Side-chain preferences of a minibinder against a Sphingobacterium spermine/spermidine acetyltransferase

An arginine projects from a helix of the target, the spermine/spermidine acetyltransferase of Sphingobacterium, bringing positive charge to a site that also holds nonpolar and acidic residues. Nothing here is measured in a laboratory: structures and outcomes alike are computed predictions.

The target sequence is: MIPIVYRRAMESDLTFLLDLLLKTMTQHLIAAALPTTRDSHLQRIKYKFEHAAIIEYNHIPIGLLKTEKGRAHIELIQIQIDPRYQGKGLGKKILKDLINEAIYEGKSISLHVLKTNKAQKLYFSLGFEIIGEDEHSYHMKYSNKDKILKNRSAL

The starting binder, 73 residues with three helices, is: SELEEAVAFGIDIYLFNLMSRSGSKFDSASPSMVAQMADIAIDELRSRGLNGYSREEVERKVAAAFERLRRKM

Folding the sequences together gives this model.
């Protein structure tokens, strides 16, 4: 089995990333009355681009993982997979890889997700917890500290 | 204006990233959403060396701009 590989995104990846956003976001953007222009997509890709990684599967770019990593915390900004590779459990695998990194480094992970999105069930199943909400979304967090405390307090 | 551009950027980036994780449309902005959009807008203003806007002013502009966008949805 060929593993998933993560590599730093570079300017040479912009053509791939533009195509990925067109495939995955166009209908959502139209519904939200947001622009679908190339320049708008470039602004979105370049936002915190130093935190962007290309997801490769079988040596092929298949997605984008954008995370802002600090000393104690990881913010999941963006995760997208090419539609041809969706429905294969890769999203769960990518999130497990991120969780394993966070555990190894003693960090928490947080993200926001819409209340109506099935992805919240996936985050919940992986050990994320709701720590806040607004009218439309949950703020979810994976807290490594709670697992460390439980392990240390074993009877 | 540069303030208006930063506000539009804050709204766009916030909604785009949220939809990239979720996908959906929105009826109105909660105070939490306005604050997060404003965070992004303020960071953009700072990156341009523009530090003369209060958070309250930026949040007010975000709320107004988002409401105009919502009417187009």
């Amino acid at each position: 089995m060929i593993p998933i590989v993560y590599r730093r995104a570079m300017e040479s990846d912009l053509t791939f990333l533009l195509d990925l956003l067109l495939k995955t976001m166009t209908q959502h953007l139209i519904a939200a009355a947001l622009p679908t222009t190339r320049d708008s997509h470039l602004q979105r890709i370049k936002y915190k681009f130093e935190h962007a990684a290309i997801i490769e599967y079988n040596h092929i770019p298949i997605g984008l993982l954008k995370t802002e990593k600090g000393r104690a915390h990881i913010e999941l900004i963006q995760i997208q997979i090419d539609p041809r590779y969706q429905g294969k459990g890769l999203g769960k695998k990518i999130l497990k890889d991120l969780i394993n990194e966070a555990i190894y480094e003693g960090k928490s992970i947080s993200l926001h997700v819409l209340k109506t999105n099935k992805a919240q069930k996936l985050y919940f199943s992986l050990g994320f917890e709701i720590i806040g909400e607004d009218e439309h979304s949950y703020h979810m967090k994976y807290s490594n500290k709670d697992k460390i405390l439980k392990n240390r307090s074993a009877l | 204006s540069e303030l208006e551009e930063a506000v539009a950027f804050g709204i766009d980036i916030y909604l785009f990233n949220l939809m990239s994780r979720s996908g959906s449309k929105f009826d109105s902005a909660s105070p939490s959403m306005v604050a997060q959009m404003a965070d992004i807008a303020i960071d953009e203003l700072r990156s341009r060396g523009l530090n003369g806007y209060s958070r309250e002013e930026v949040e007010r502009k975000v709320a107004a701009a988002f409401e105009r966008l919502r009417r187009k949805m």

Each candidate is made from, and compared with, the best design so far. Residues belong to the binder unless marked as the target's.

The S22→G variant, modelled with the target, is seemingly a far stronger binder. The starting design has no reliable placement, whereas this candidate docks with the backbone of loop residue G22 hydrogen-bonded to target N117. Glycine may allow a turn or close approach that a side chain hinders. The mutation is carried forward.

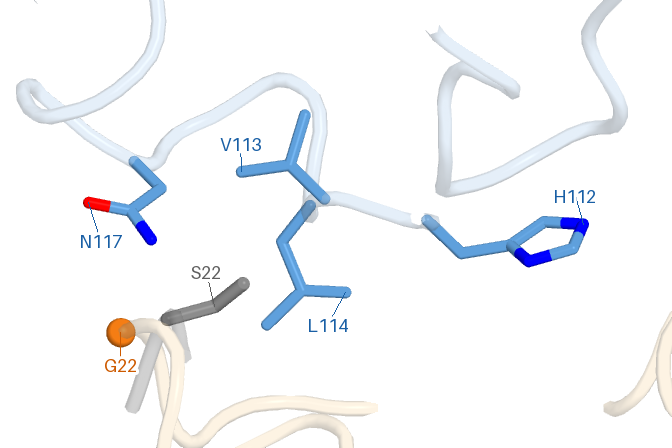
S22→G near target H112, V113, L114 and N117, with the old side chain gray, the new residue orange and target residues blue. The close-ups each come from a single predicted structure, whose polar contacts are dashed; the discussion ignores those that don't recur across predictions.

Carrying F9→P and D12→S, the binder is greatly impaired in predicted binding. On helix 1, F9 rests against target Q43 and Y47, while proline only grazes the former. Serine reduces the D12 salt bridge with target R44 to a hydrogen bond. Lost packing, lost charge pairing and helix distortion by proline could all contribute.

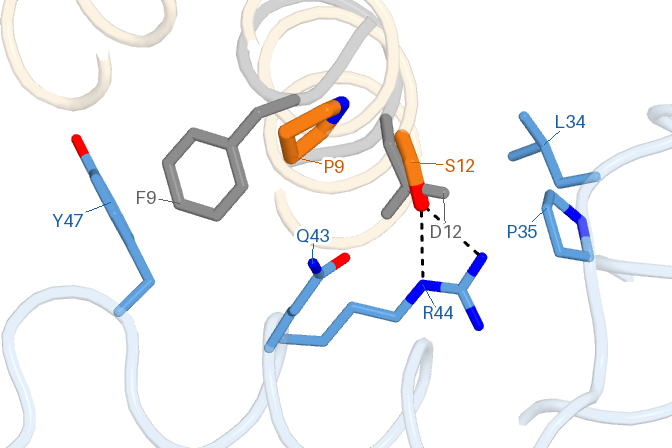
F9→P and D12→S with target Q43, R44 and Y47.

For L18→Y with L69→I, predicted binding is down. On helix 1, L18 lies against target H112, V113 and L114, of which tyrosine keeps only the last. On helix 3, isoleucine trades packing against target A33 and L34 for glancing contacts. Either replacement may fit less well than leucine.

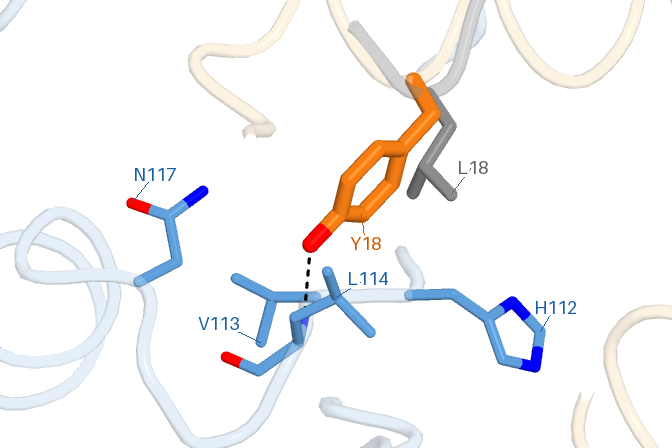
L18→Y beside target H112, V113 and L114.

The modelled G23→A variant seems about the same as a binder. Alanine turns a faint loop contact with target L114 into packing, but the hydrogen bonds from D27 to target H136 and S28 to target E135 disappear. These changes may offset each other, and glycine stays.

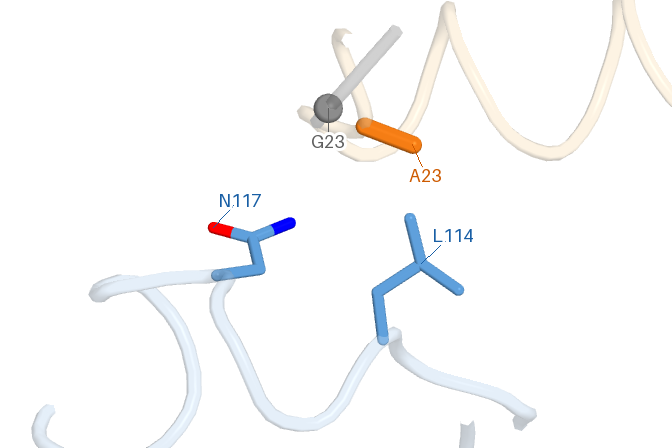
G23→A beside target L114 and N117.

With Y14→Q and D27→T, the binder is improved in predicted binding. Neither residue at position 14 of helix 1 holds a steady target contact. In the loop, D27 hydrogen-bonds to target H136 but sits near the likewise negative target E135. Threonine keeps the bond without the charge, plausibly relieving repulsion, although the two mutations are not tested separately. Both are carried forward.

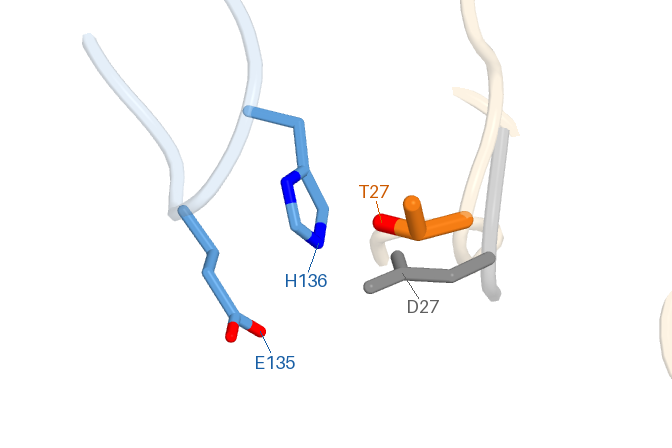
D27→T with target E135 and H136.

For R21→Q with Q36→R, computed binding is up. Loop residue 21 gives up hydrogen bonds, including those to the target backbone at L76, I77 and H112, and settles against target I79. On helix 2, arginine preserves packing against target H112 and adds a salt bridge to target D134. That charge pair may explain the gain, but the change at 21 could also help. Both mutations join the best design so far.

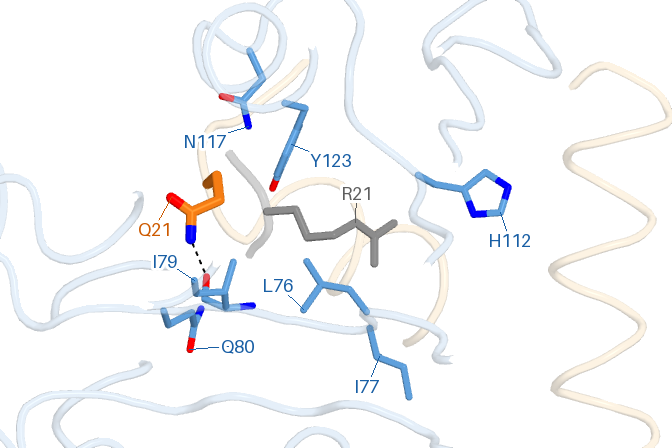
R21→Q among target L76, I77, I79 and H112.

The E5→Q and K61→R candidate is seemingly no different in modelled binding. These positions, on helices 1 and 3, make no persistent target contact before or after, which fits the neutral outcome. Neither mutation is kept.

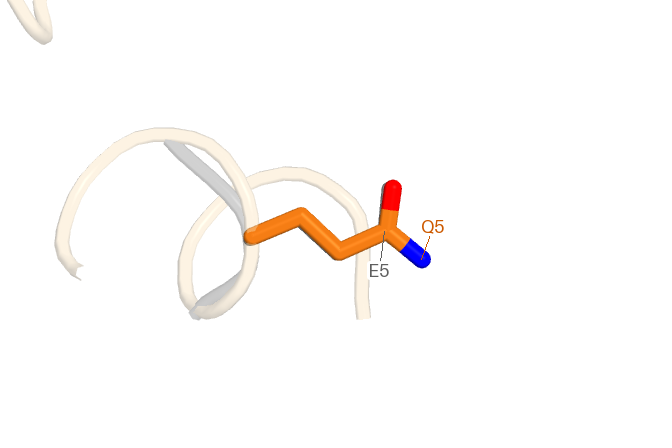
E5→Q, with no target residue close enough to be drawn.

Carrying G23→S and R36→M, the binder is expected to bind far more weakly. Serine loses the backbone hydrogen bond from position 23 to target H28. Methionine still lies against target H112 but cannot form the salt bridge with target D134. The earlier tolerance of alanine at 23 points toward the lost charge, without excluding a cost from serine.

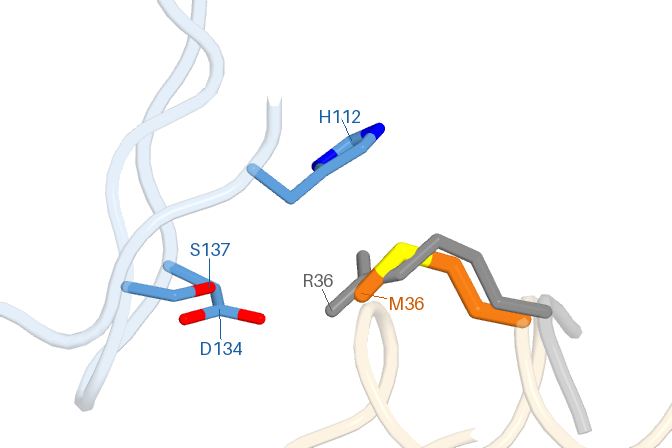
R36→M with target H112, D134 and S137.

The prediction for F9→R is that binding is down. The phenylalanine ring on helix 1 meets target Y47, whereas arginine lies against target Q43 instead. As the only mutation, it isolates position 9 and suggests that aromatic packing suits this spot better than a flexible, charged chain.

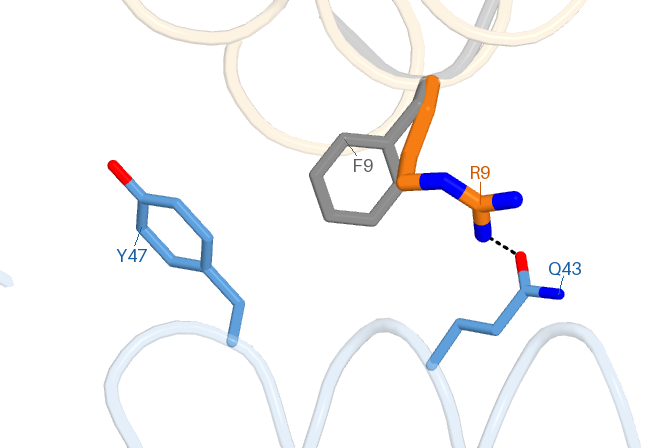
F9→R beside target Q43 and Y47.

Modelled with the target, the A29→Y and L69→V variant appears a far weaker binder. Tyrosine loses the loop's backbone hydrogen bond from position 29 to target E135. Valine only brushes target A32 and L34, probably being too short to reproduce leucine's packing. Either loss could account for the drop.

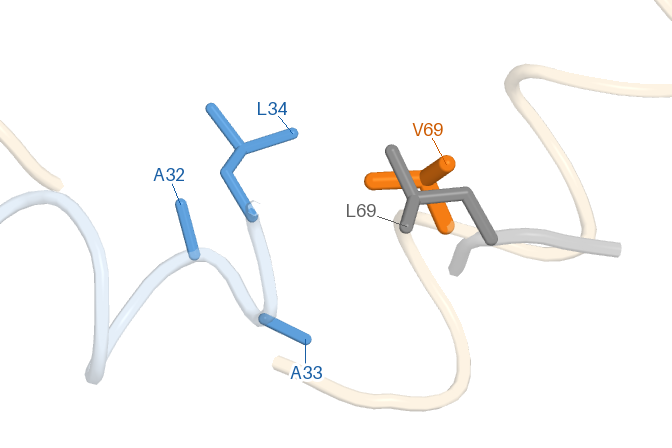
L69→V facing target A32, A33 and L34.

With F16→A and K25→I, predicted binding is impaired. From helix 1, F16 spans target L21, M25, R44 and Q78, and alanine reaches only the arginine. Loop residue K25 has just a marginal contact with target H136 to lose, so the space vacated by the ring is the likelier cause.

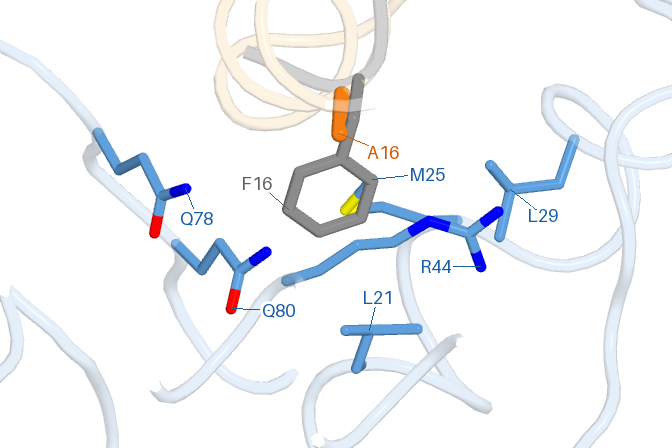
F16→A among target L21, M25, R44 and Q78.

For F26→Q with S28→N, computed binding is sharply down. F26 nestles against target L114 and H136, while glutamine finds no lasting partner. S28 hydrogen-bonds to target E135 and, through its backbone, to target H136; asparagine merely rests against the histidine. The loop thus seems to lose both a nonpolar anchor and its polar fit.

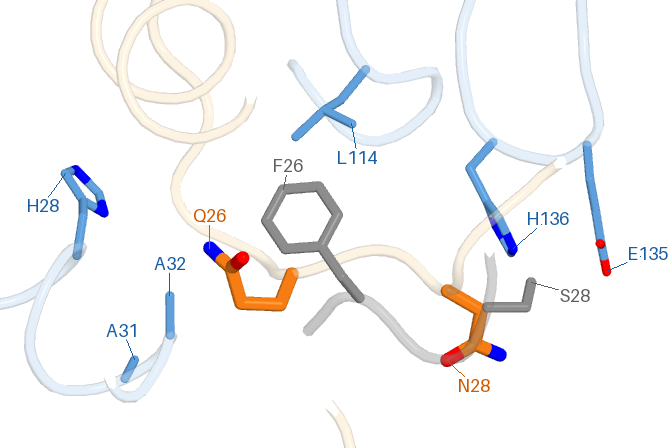
F26→Q and S28→N with target L114, E135 and H136.

The modelled F16→E and L18→Y candidate is seemingly a much weaker binder. Glutamate gains hydrogen bonds to target Q78 and Q80 but abandons target L21 and M25, and tyrosine again loses contact with target H112. The new polar bonds probably cannot repay the missing packing and the cost of placing a charge near nonpolar residues.

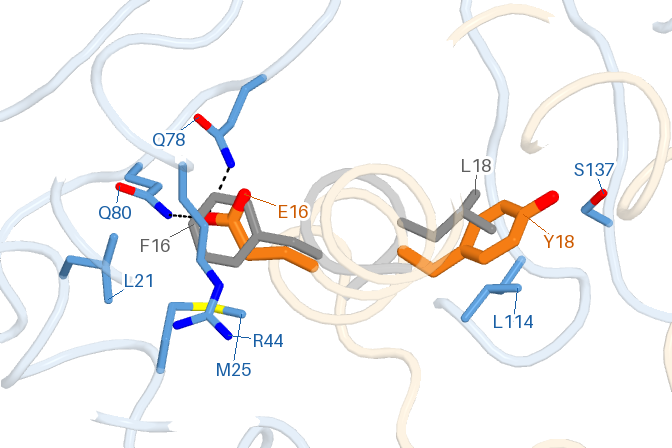
F16→E and L18→Y with target L21, M25, Q78, Q80 and L114.

Bearing G22→L and K72→Y, the binder is severely impaired in predicted binding. Position 72, on helix 3, skims target A33 either way. G22 lightly contacts target H28, L114 and N117, whereas leucine lies against target I79 and A119 and forms a backbone hydrogen bond with the former. Meanwhile F26, T27 and S28 lose contacts at target E135 or H136, suggesting that a side chain at 22 rearranges the loop at a net cost.

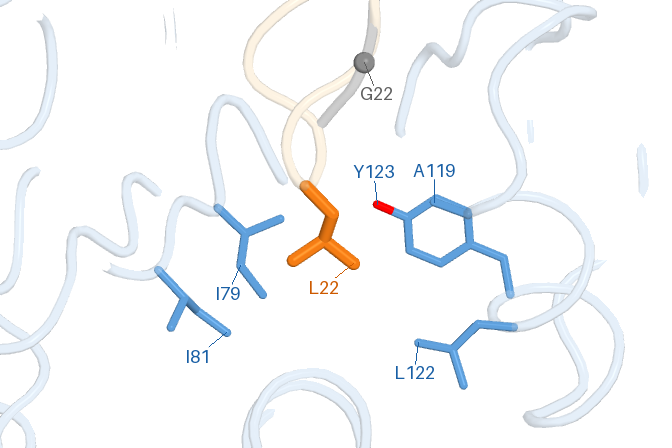
G22→L near target I79 and A119, with the old binder laid onto the new pose.

For R36→H with L69→V, predicted binding falls steeply. Histidine stays against target H112 but lacks the salt bridge to target D134, and valine again loosens the packing at target A33 and L34. Both losses echo earlier weakened candidates, though their shares cannot be separated.

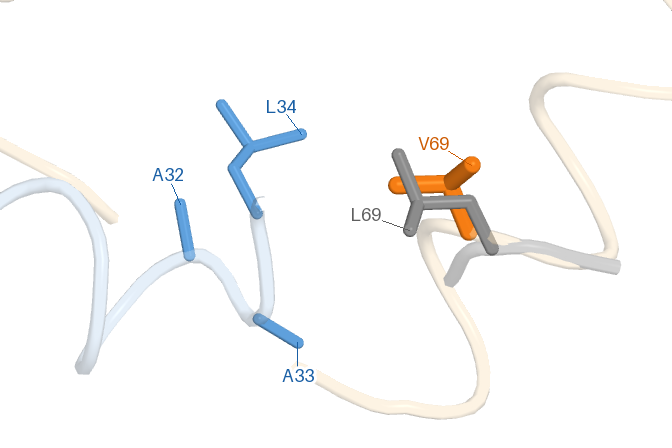
L69→V alongside target A32, A33 and L34.

The S30→K variant, modelled in the complex, looks a far weaker binder. Loop residue S30 hydrogen-bonds to target E135 through both backbone and side chain, and lysine replaces these bonds with simple packing. Although its charge complements glutamate, the short reach and geometry of serine's hydroxyl appear to matter more.

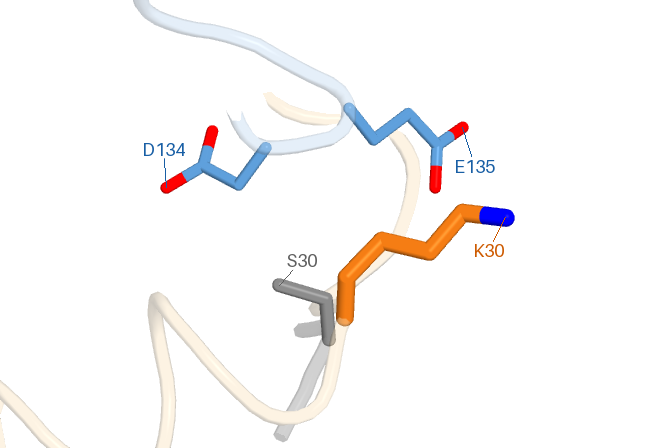
S30→K beside target D134 and E135.

Carrying F9→K and R36→V, the binder is greatly impaired in computed binding. Lysine leaves target Y47 without finding another stable contact. Valine gives up target H112 and D134 for target I131 and H139, and the binder shifts on the surface, perhaps because two separate anchors are released together.

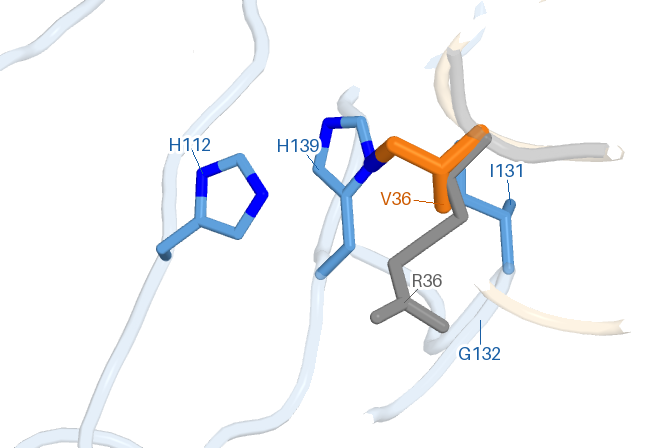
R36→V near target H112, I131 and H139, with the old binder laid onto the new pose.

For F16→P with K25→M, predicted binding is far down. The candidate cannot be placed reliably, so no new contacts are available to explain the result. Proline removes the ring that meets target L21 and M25 and may disrupt helix 1, a likelier cause than the change at the peripheral K25.

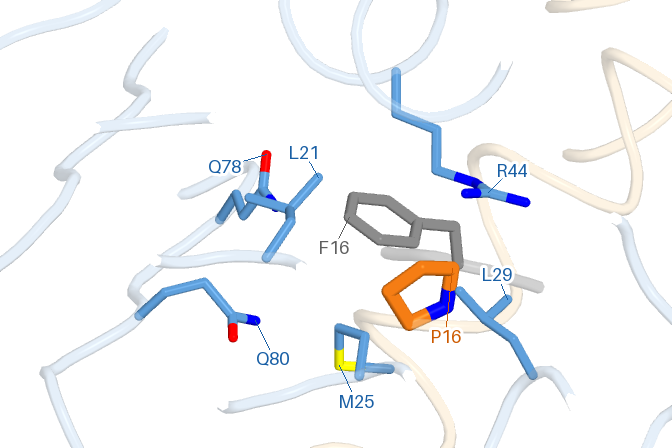
F16→P with target L21, M25, R44 and Q78.

The best design overall carries Y14→Q, R21→Q, S22→G, D27→T and Q36→R. It has a confidently modelled interface and is predicted to bind far better than the start.

Its sequence is: SELEEAVAFGIDIQLFNLMSQGGSKFTSASPSMVARMADIAIDELRSRGLNGYSREEVERKVAAAFERLRRKM

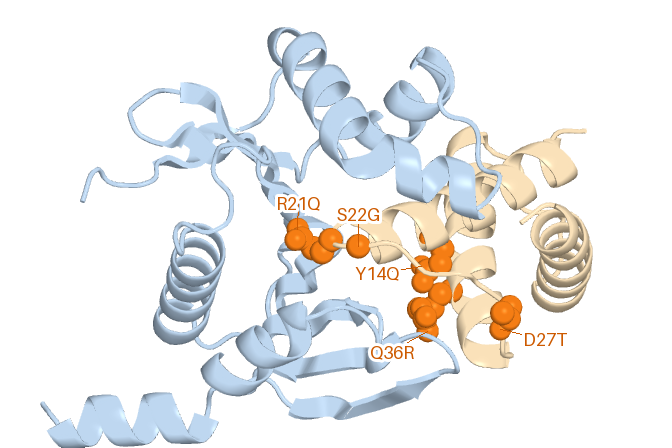
The whole final complex, with the target pale blue, the binder pale orange and side chains that differ from the start as orange spheres.

The predictions favor a first helix with aromatic rings at 9, against target Y47, and at 16, against target L21 and M25, together with an acidic D12 for target R44 and a leucine at 18 for target H112 and L114. The other helices contribute a long, positive R36 that reaches target D134 and a leucine at 69 against target A33 and L34. In the loop, the favored pattern is glycine at 22, an aromatic F26, a neutral T27, and small serines at 28 and 30 that hydrogen-bond to target E135. Single mutations support the preferences at 9, 22 and 30; the rest are inferred from paired changes.

The same predictions argue against proline in helix 1, charged replacements for its phenylalanines, β-branched residues at 69, loss of the charge at 36, and added bulk at 22 or 28 through 30, even when the larger residue offers new contacts or a complementary charge.